Reshaping a nanobody against a Bet v I family protein

We begin with a nanobody that lies against the strands and nearby loops of its target, a Bet v I/Major latex protein domain-containing protein from Triticinae. All the structures here are computer models, and the effects on binding are predicted from them, not measured.

The target sequence is: MASQLVESHRAGAEVHKGNDICKKKTIELLEELDLPKGLFPMDDIEEVGHNCESGFVWMLQKKKNEHMFNKLNQTVSYDTEVTAFVEKGKMKKVTGVKVEDLYSLVEVYVDESSANEVTIKTDNGLSDIHDAAVFAPGE

The starting nanobody is: QVQLQESGGGLVQAGGSLRLSCKASGITFSKFDVTWYRQAPGKERELVALITPRNLRLTVDSVKGRFTISRDNVQNTVYLEMNNLKPEDTAVYYCNAFNRRRGVDYWGQGTQVTVSS

A model of the two together, with the target as the first chain:
């Protein structure tokens, strides 16, 4: 069941249901934002939404899943509800994503001057820079 | 008994380099999240760098590109390699080891780093 935050952004949003269309729309959004297309490698997405007015996006799935990004050597977990506010090259106020089950991801961005590099930021105020290829589809 | 011992601090001129070490006894460091903190006189303690058991390495923006955290499991030691040091890096540097399963942490005594202009 979606949170109050998701429900408050649903009016006027583009909403899709069903795994195949949700995966397609998530990839299209990441591509539109110039973000790596493999950032959300979730396999069983029930619903995805995007409120263009607020920039709010959400992805709902039945179960928490985990993905090993082999080039990063890190497991990233995705909760049943993942949300963020998006803009070109950046996702902000990310919720529902953790690195090594402990460090909450709060921001992901690509600098226009270094399109091959992705910065991740965690809720403790620390960050790291990675080659965007580590988040490519199928990694 | 668990003990963390920092070393490698000292006086260095701006632009110089230092390598801090945090050696652990009584615990197996490779299973811990290890963080370097620093505290300058009159300022709050701040996070500087963190390394996880799976070698995720995170740094604060002010030292990005200049400081590198690393781990040597044979020596049970975590390092902070500091390059291109600036006077604002002057602080006491502390090592912290966090046990995620027990929810407890351990602190070292600190090592002074002084960067002269």
């Amino acid at each position: 069941m979606a949170s109050q935050l998701v429900e408050s952004h649903r009016a006027g949003a583009e909403v899709h249901k069903g795994n195949d269309i949700c995966k397609k729309k998530t990839i299209e959004l990441l591509e539109e934002l110039d973000l790596p297309k493999g950032l959300f490698p979730m396999d069983d997405i029930e619903e995805v939404g995007h409120n263009c007015e607020s920039g709010f996006v959400w992805m709902l799935q039945k179960k928490k899943n985990e993905h090993m990004f082999n080039k990063l050597n890190q497991t990233v977990s995705y909760d049943t509800e993942v949300t963020a506010f998006v803009e070109k090259g950046k996702m902000k106020k990310v919720t529902g994503v953790k690195v090594e089950d402990l460090y909450s991801l709060v921001e992901v961005y690509v600098d226009e001057s270094s399109a091959n590099e992705v910065t991740i930021k965690t809720d403790n105020g620390l960050s790291d820079i990675h080659d965007a290829a580590v988040f490519a589809p199928g990694e | 008994q668990v003990q963390l011992q920092e070393s490698g601090g000292g006086l260095v001129q701006a632009g110089g380099s230092l390598r801090l070490s945090c050696k652990a006894s009584g615990i197996t460091f490779s299973k811990f999240d290890v963080t370097w903190y620093r505290q300058a006189p009159g300022k709050e303690r701040e996070l500087v760098a963190l390394i996880t058991p799976r070698n995720l390495r995170l740094t604060v923006d002010s030292v990005k590109g200049r400081f590198t955290i690393s781990r040597d499991n044979v020596q049970n030691t975590v390092y902070l390699e500091m390059n291109n040091l600036k006077p604002e890096d002057t602080a006491v540097y502390y090592c912290n080891a966090f046990n995620r399963r027990r929810g407890v942490d351990y602190w070292g005594q600190g090592t002074q780093v002084t960067v002269s202009s």

Residues are numbered sequentially along each chain, not by an antibody scheme. Most contacts come from the nanobody's CDR2. Its L50 and T52 rest on target Y103, while T52, R54 and L56 meet the patch around target N73, Q74 and E100. Its L58 lies against target L126 and S127, and T59 pairs backbone to backbone with S127. From either side, D33 in CDR1 hydrogen-bonds to target Y103, R100 in CDR3 reaches target E100 and L102, and the framework touches target N124 and S127. Each new design is compared with the best so far, which we call the parent sequence.

The first mutation is P53→R, at a CDR2 proline that only grazes target E100. This change is expected to enhance affinity. The arginine forms a salt bridge with E100, and although nanobody R100 gives up its own bridge to that glutamate, the new charge pairing probably accounts for the gain. R53 joins the parent sequence.

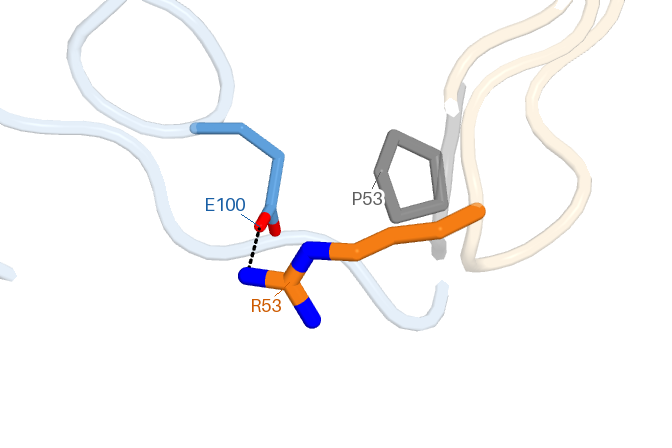
P53→R beside target E100, with the old side chain in gray, the new one in orange and the target in blue. Only one of the repeated predictions is pictured each time, with dashes for its possible hydrogen bonds; the text goes by what most predictions agree on, which may be fewer bonds.

Next comes L50→M/T52→K/L58→P, all in CDR2. L50 and T52 touch target Y103, L50 also touches L126, and L58 lies along target L126 to D128. The combination is expected to reduce affinity sharply, and no reliable bound arrangement emerges. Proline might distort the backbone beside T59, but the three effects cannot be separated.

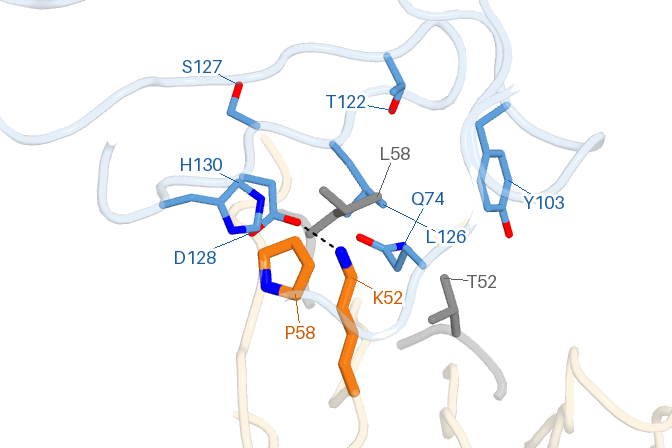
L58→P/T52→K with target residues including Y103, L126 and S127.

L50→I changes only the leucine that rests on target Y103 and L126. Here too, a large reduction in affinity is expected. With no dependable model of the complex, the contacts cannot tell us why, though keeping size and hydrophobicity is evidently not enough.

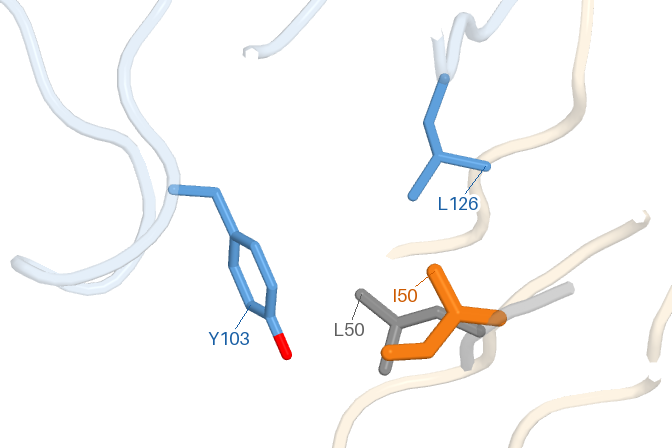
L50→I beside target Y103 and L126.

Now take L50→T/L58→M/V104→L. The two leucines share target L126, with L50 also on Y103 and L58 on S127 and D128; V104 in CDR3 has no consistent partner. This design is expected to enhance affinity. T50 keeps both contacts, M58 trades D128 for Y103, and L104 still has no regular contact. Flexible methionine may fit the Y103 and L126 surface better beside a smaller neighbor, though no single mutation can be credited. Since threonine branches near the backbone as isoleucine does, branching alone is unlikely to explain the previous result. All three mutations carry forward.

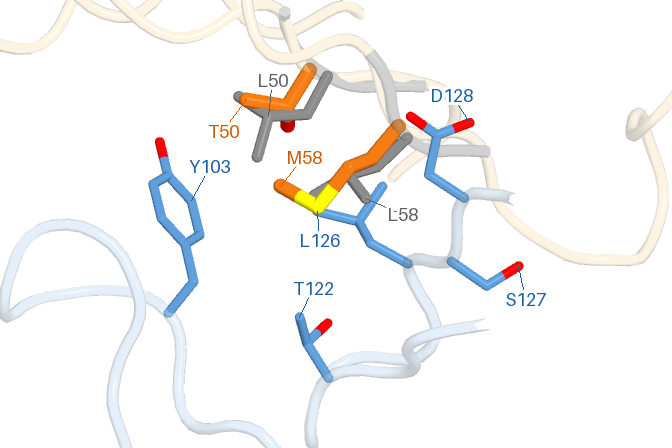
L58→M/L50→T with target residues including Y103, L126 and D128.

R54→D/N55→G/L56→I alters three consecutive CDR2 residues. R54 hydrogen-bonds to target N73 and Q74 and forms a salt bridge with E100, while N55 brushes target Q74 and L56 leans on it. We expect greatly reduced affinity. The nanobody finds no convincing placement, plausibly because aspartate loses the arginine's reach and brings negative charge near E100.

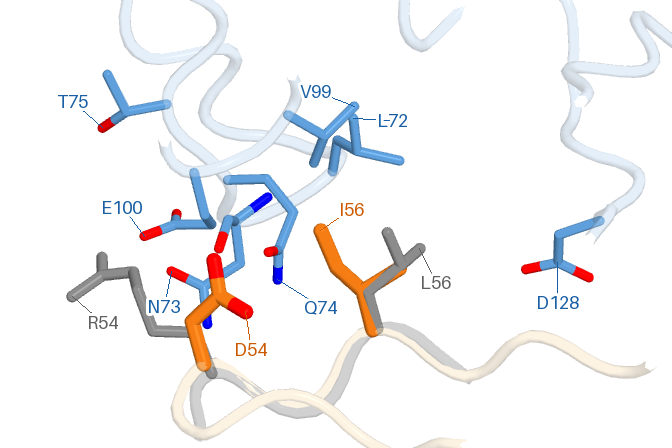
R54→D/L56→I overlaid on the parent's pose, near target N73, Q74 and E100.

In T52→H/R54→T/R57→Y, that same arginine changes along with T52, which now hydrogen-bonds to target Q74 and touches Y103, and R57, which skims target D128. Affinity is expected to fall steeply. The binding arrangement is uncertain, and losing the polar contacts of both T52 and R54 is a likely cause.

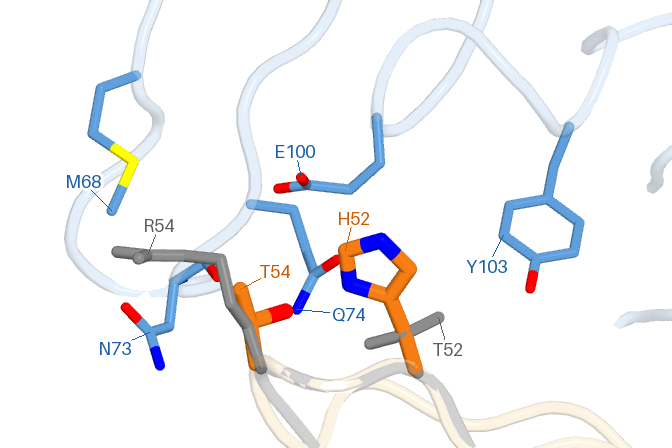
R54→T/T52→H overlaid on the parent's pose, near target N73, Q74, E100 and Y103.

T52→H/R54→H leaves R57 in place and replaces the two residues hydrogen-bonded to target Q74. This pair is also expected to reduce affinity severely, again without a trustworthy complex. Changes at 52 and 54 therefore suffice for a large predicted loss. Histidine may be too bulky for the first site, and too short and weakly charged for the second.

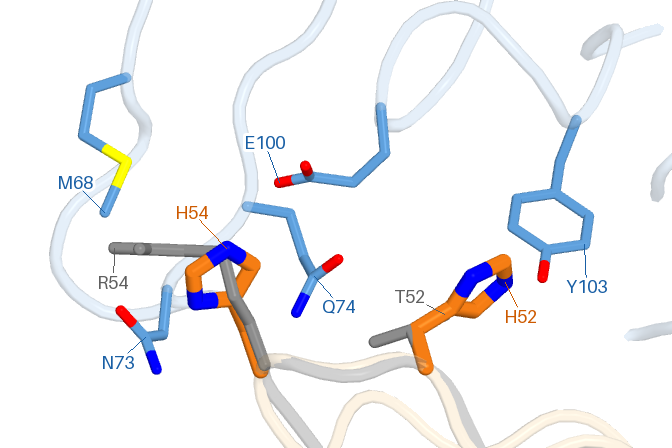
R54→H/T52→H laid onto the parent's pose, with target N73, Q74, E100 and Y103.

Consider T50→R/R54→K, replacing the threonine on target Y103 and L126 and the arginine that links target N73, Q74 and E100. The expected result is much lower affinity. R50 still touches both partners and K54 keeps the salt bridge, but the hydrogen bonds from position 54 vanish, and nanobody T52 loses hold of Q74 and Y103. Positive charge alone may be insufficient at 54, or the large R50 may displace its neighbors.

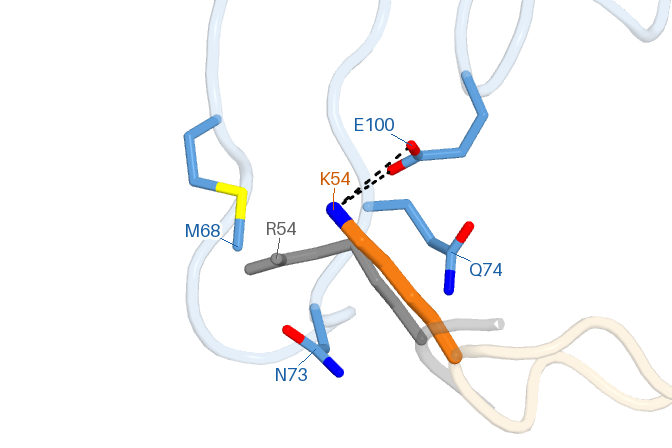
R54→K with target M68, N73, Q74 and E100.

R54→L/T59→Y changes the linking arginine together with the threonine whose backbone pairs with target S127. It is expected to reduce affinity substantially, and the complex cannot be placed with confidence. Leucine can form neither a salt bridge nor side-chain hydrogen bonds, which probably contributes, although the tyrosine may matter too.

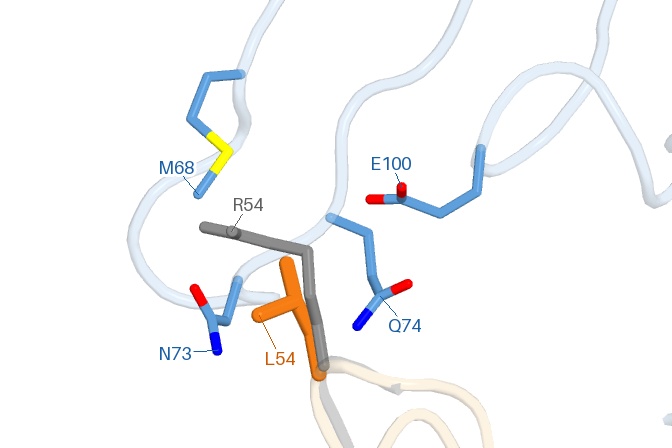
R54→L overlaid on the parent's pose, beside target N73, Q74 and E100.

T52→A trims the residue that hydrogen-bonds to target Q74 and sits on Y103. On its own, this is expected to reduce affinity greatly. Alanine still touches Y103, but the Q74 bond disappears, as do the bridge from nanobody R53 to target E100 and the backbone bond from R54 to target N73. The threonine hydroxyl seems to help position the whole loop.

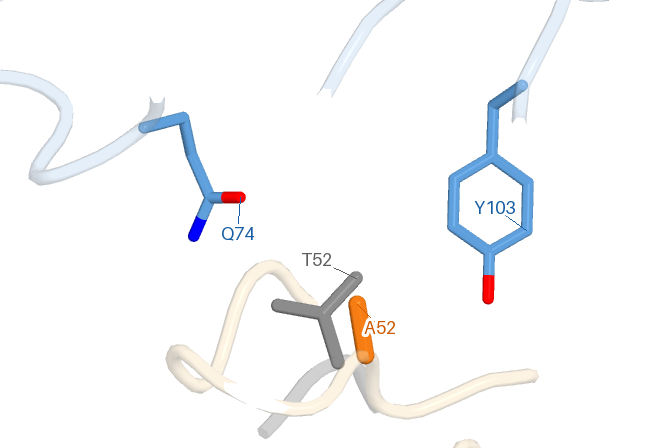
T52→A beside target Q74 and Y103.

D33→M/M58→W/R100→K involves all three CDRs. D33 hydrogen-bonds to target Y103, M58 covers target Y103, L126 and S127, and R100 now forms a salt bridge with target D101 and touches L102. A major drop in affinity is expected. No clear binding mode remains; crowding by tryptophan is one possibility among several.

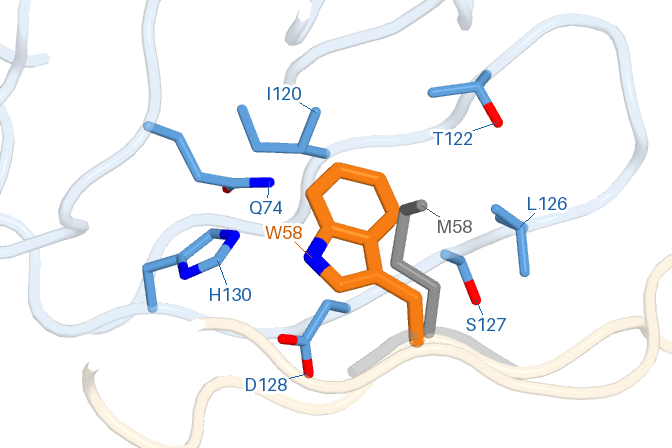
M58→W amid target residues including L126, S127 and D128.

With L56→R/R57→Q/M58→Y, we change the leucine on target Q74, the arginine just reaching target D128, and that same methionine. These mutations are expected to reduce affinity markedly and leave no reliable interface to inspect. An aromatic ring may fit poorly at 58, but both designs that put one there carry other changes.

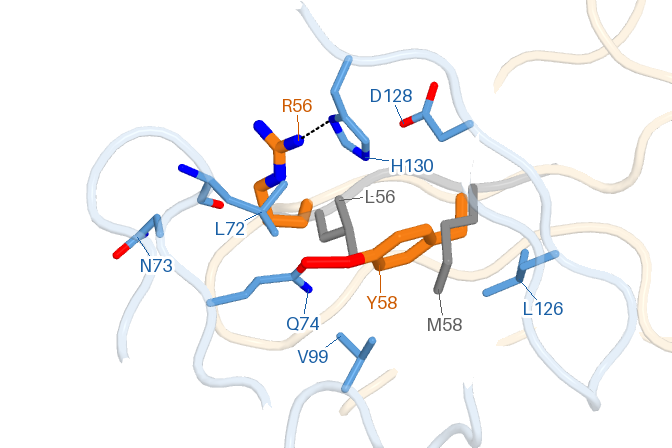
L56→R/M58→Y with target residues including Q74, L126 and D128.

T52→L/L56→F enlarges two residues that contact target Q74, one by a hydrogen bond and one by packing. We expect strongly reduced affinity. The model settles on no firm arrangement. As with alanine, position 52 loses its hydroxyl, and the added bulk may compound that loss.

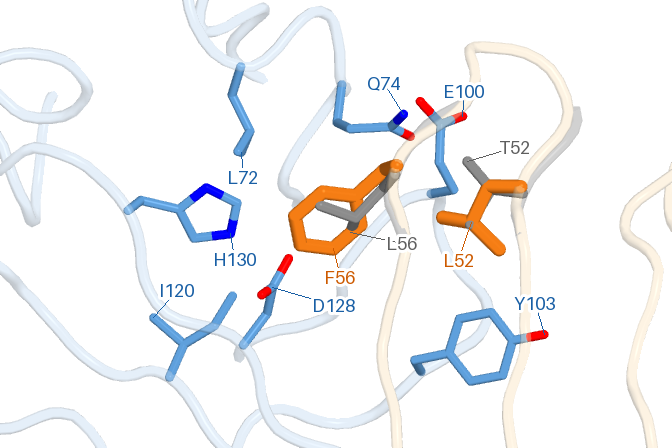
L56→F/T52→L with target residues including Q74, E100 and Y103.

N55→G/R100→H replaces the asparagine at the edge of target Q74 and the arginine engaging target D101 and L102. Together they are expected to enhance affinity. G55 stays marginal to the interface, and H100 keeps L102 while losing D101, so the contacts do not explain the gain. Glycine might ease the CDR2 turn, but its effect is not isolated. Both mutations enter the parent sequence.

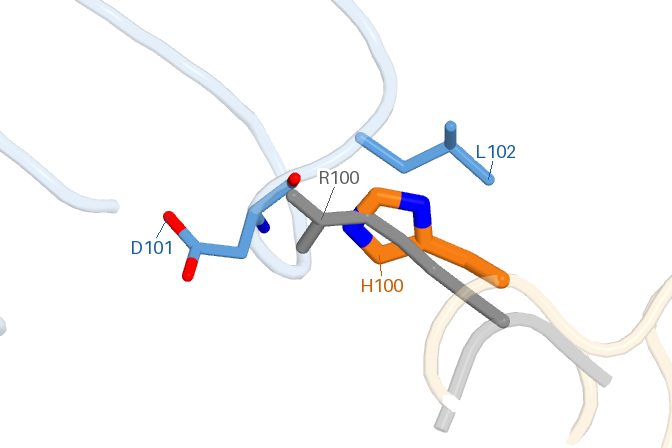
R100→H beside target D101 and L102.

D33→N/T50→A changes two residues on target Y103, with D33 supplying a hydrogen bond and T50 also touching L126. Affinity is expected to stay about the same. Both leave Y103: N33 rests on target L102, and A50 retains L126. The lost contacts may be dispensable or offset by new ones, and the parent sequence stays as it is.

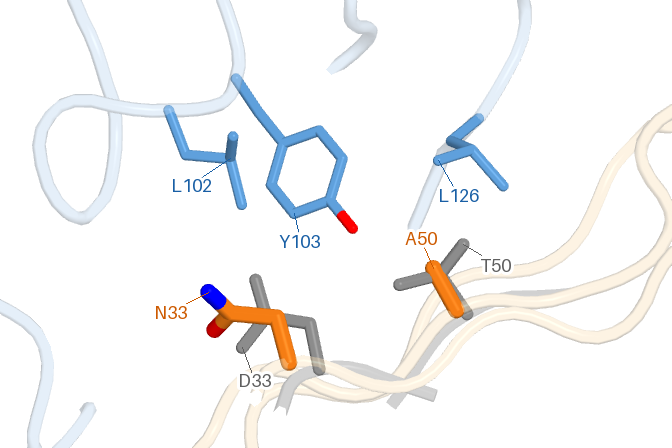
T50→A/D33→N with target L102 and Y103.

The best design overall is therefore L50→T/P53→R/N55→G/L58→M/R100→H/V104→L. It has a confidently modelled interface and is expected to enhance affinity greatly over the start.

Its sequence is: QVQLQESGGGLVQAGGSLRLSCKASGITFSKFDVTWYRQAPGKERELVATITRRGLRMTVDSVKGRFTISRDNVQNTVYLEMNNLKPEDTAVYYCNAFNHRRGLDYWGQGTQVTVSS

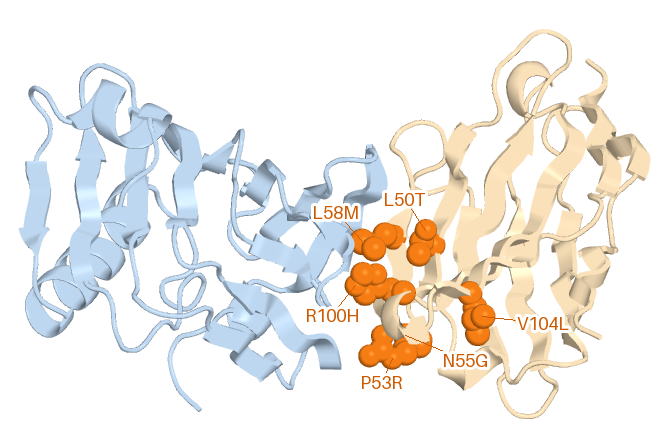
The whole final complex, with the target in pale blue, the nanobody in pale orange and side chains that differ from the start as orange spheres.

So what does this target want? The predictions favor an interface carried by CDR2, with a polar end and a hydrophobic end. At the polar end, they favor threonine at nanobody position 52 to hydrogen-bond with target Q74, and arginines at 53 and 54 to meet target E100, with R54 also holding N73. At the hydrophobic end, they favor flexible methionine at 58 and a small residue at 50 over target Y103 and L126, next to the backbone pairing of nanobody T59 with target S127. Leucine at 56 stays against target Q74, while positions 33, 55 and 100 allow some change.

The clearest things to avoid are alanine at 52 and isoleucine at 50, each costly by itself in the predictions. The combined mutations also argue, less directly, against replacing R54, enlarging 52 or 56, or placing proline or an aromatic ring at 58.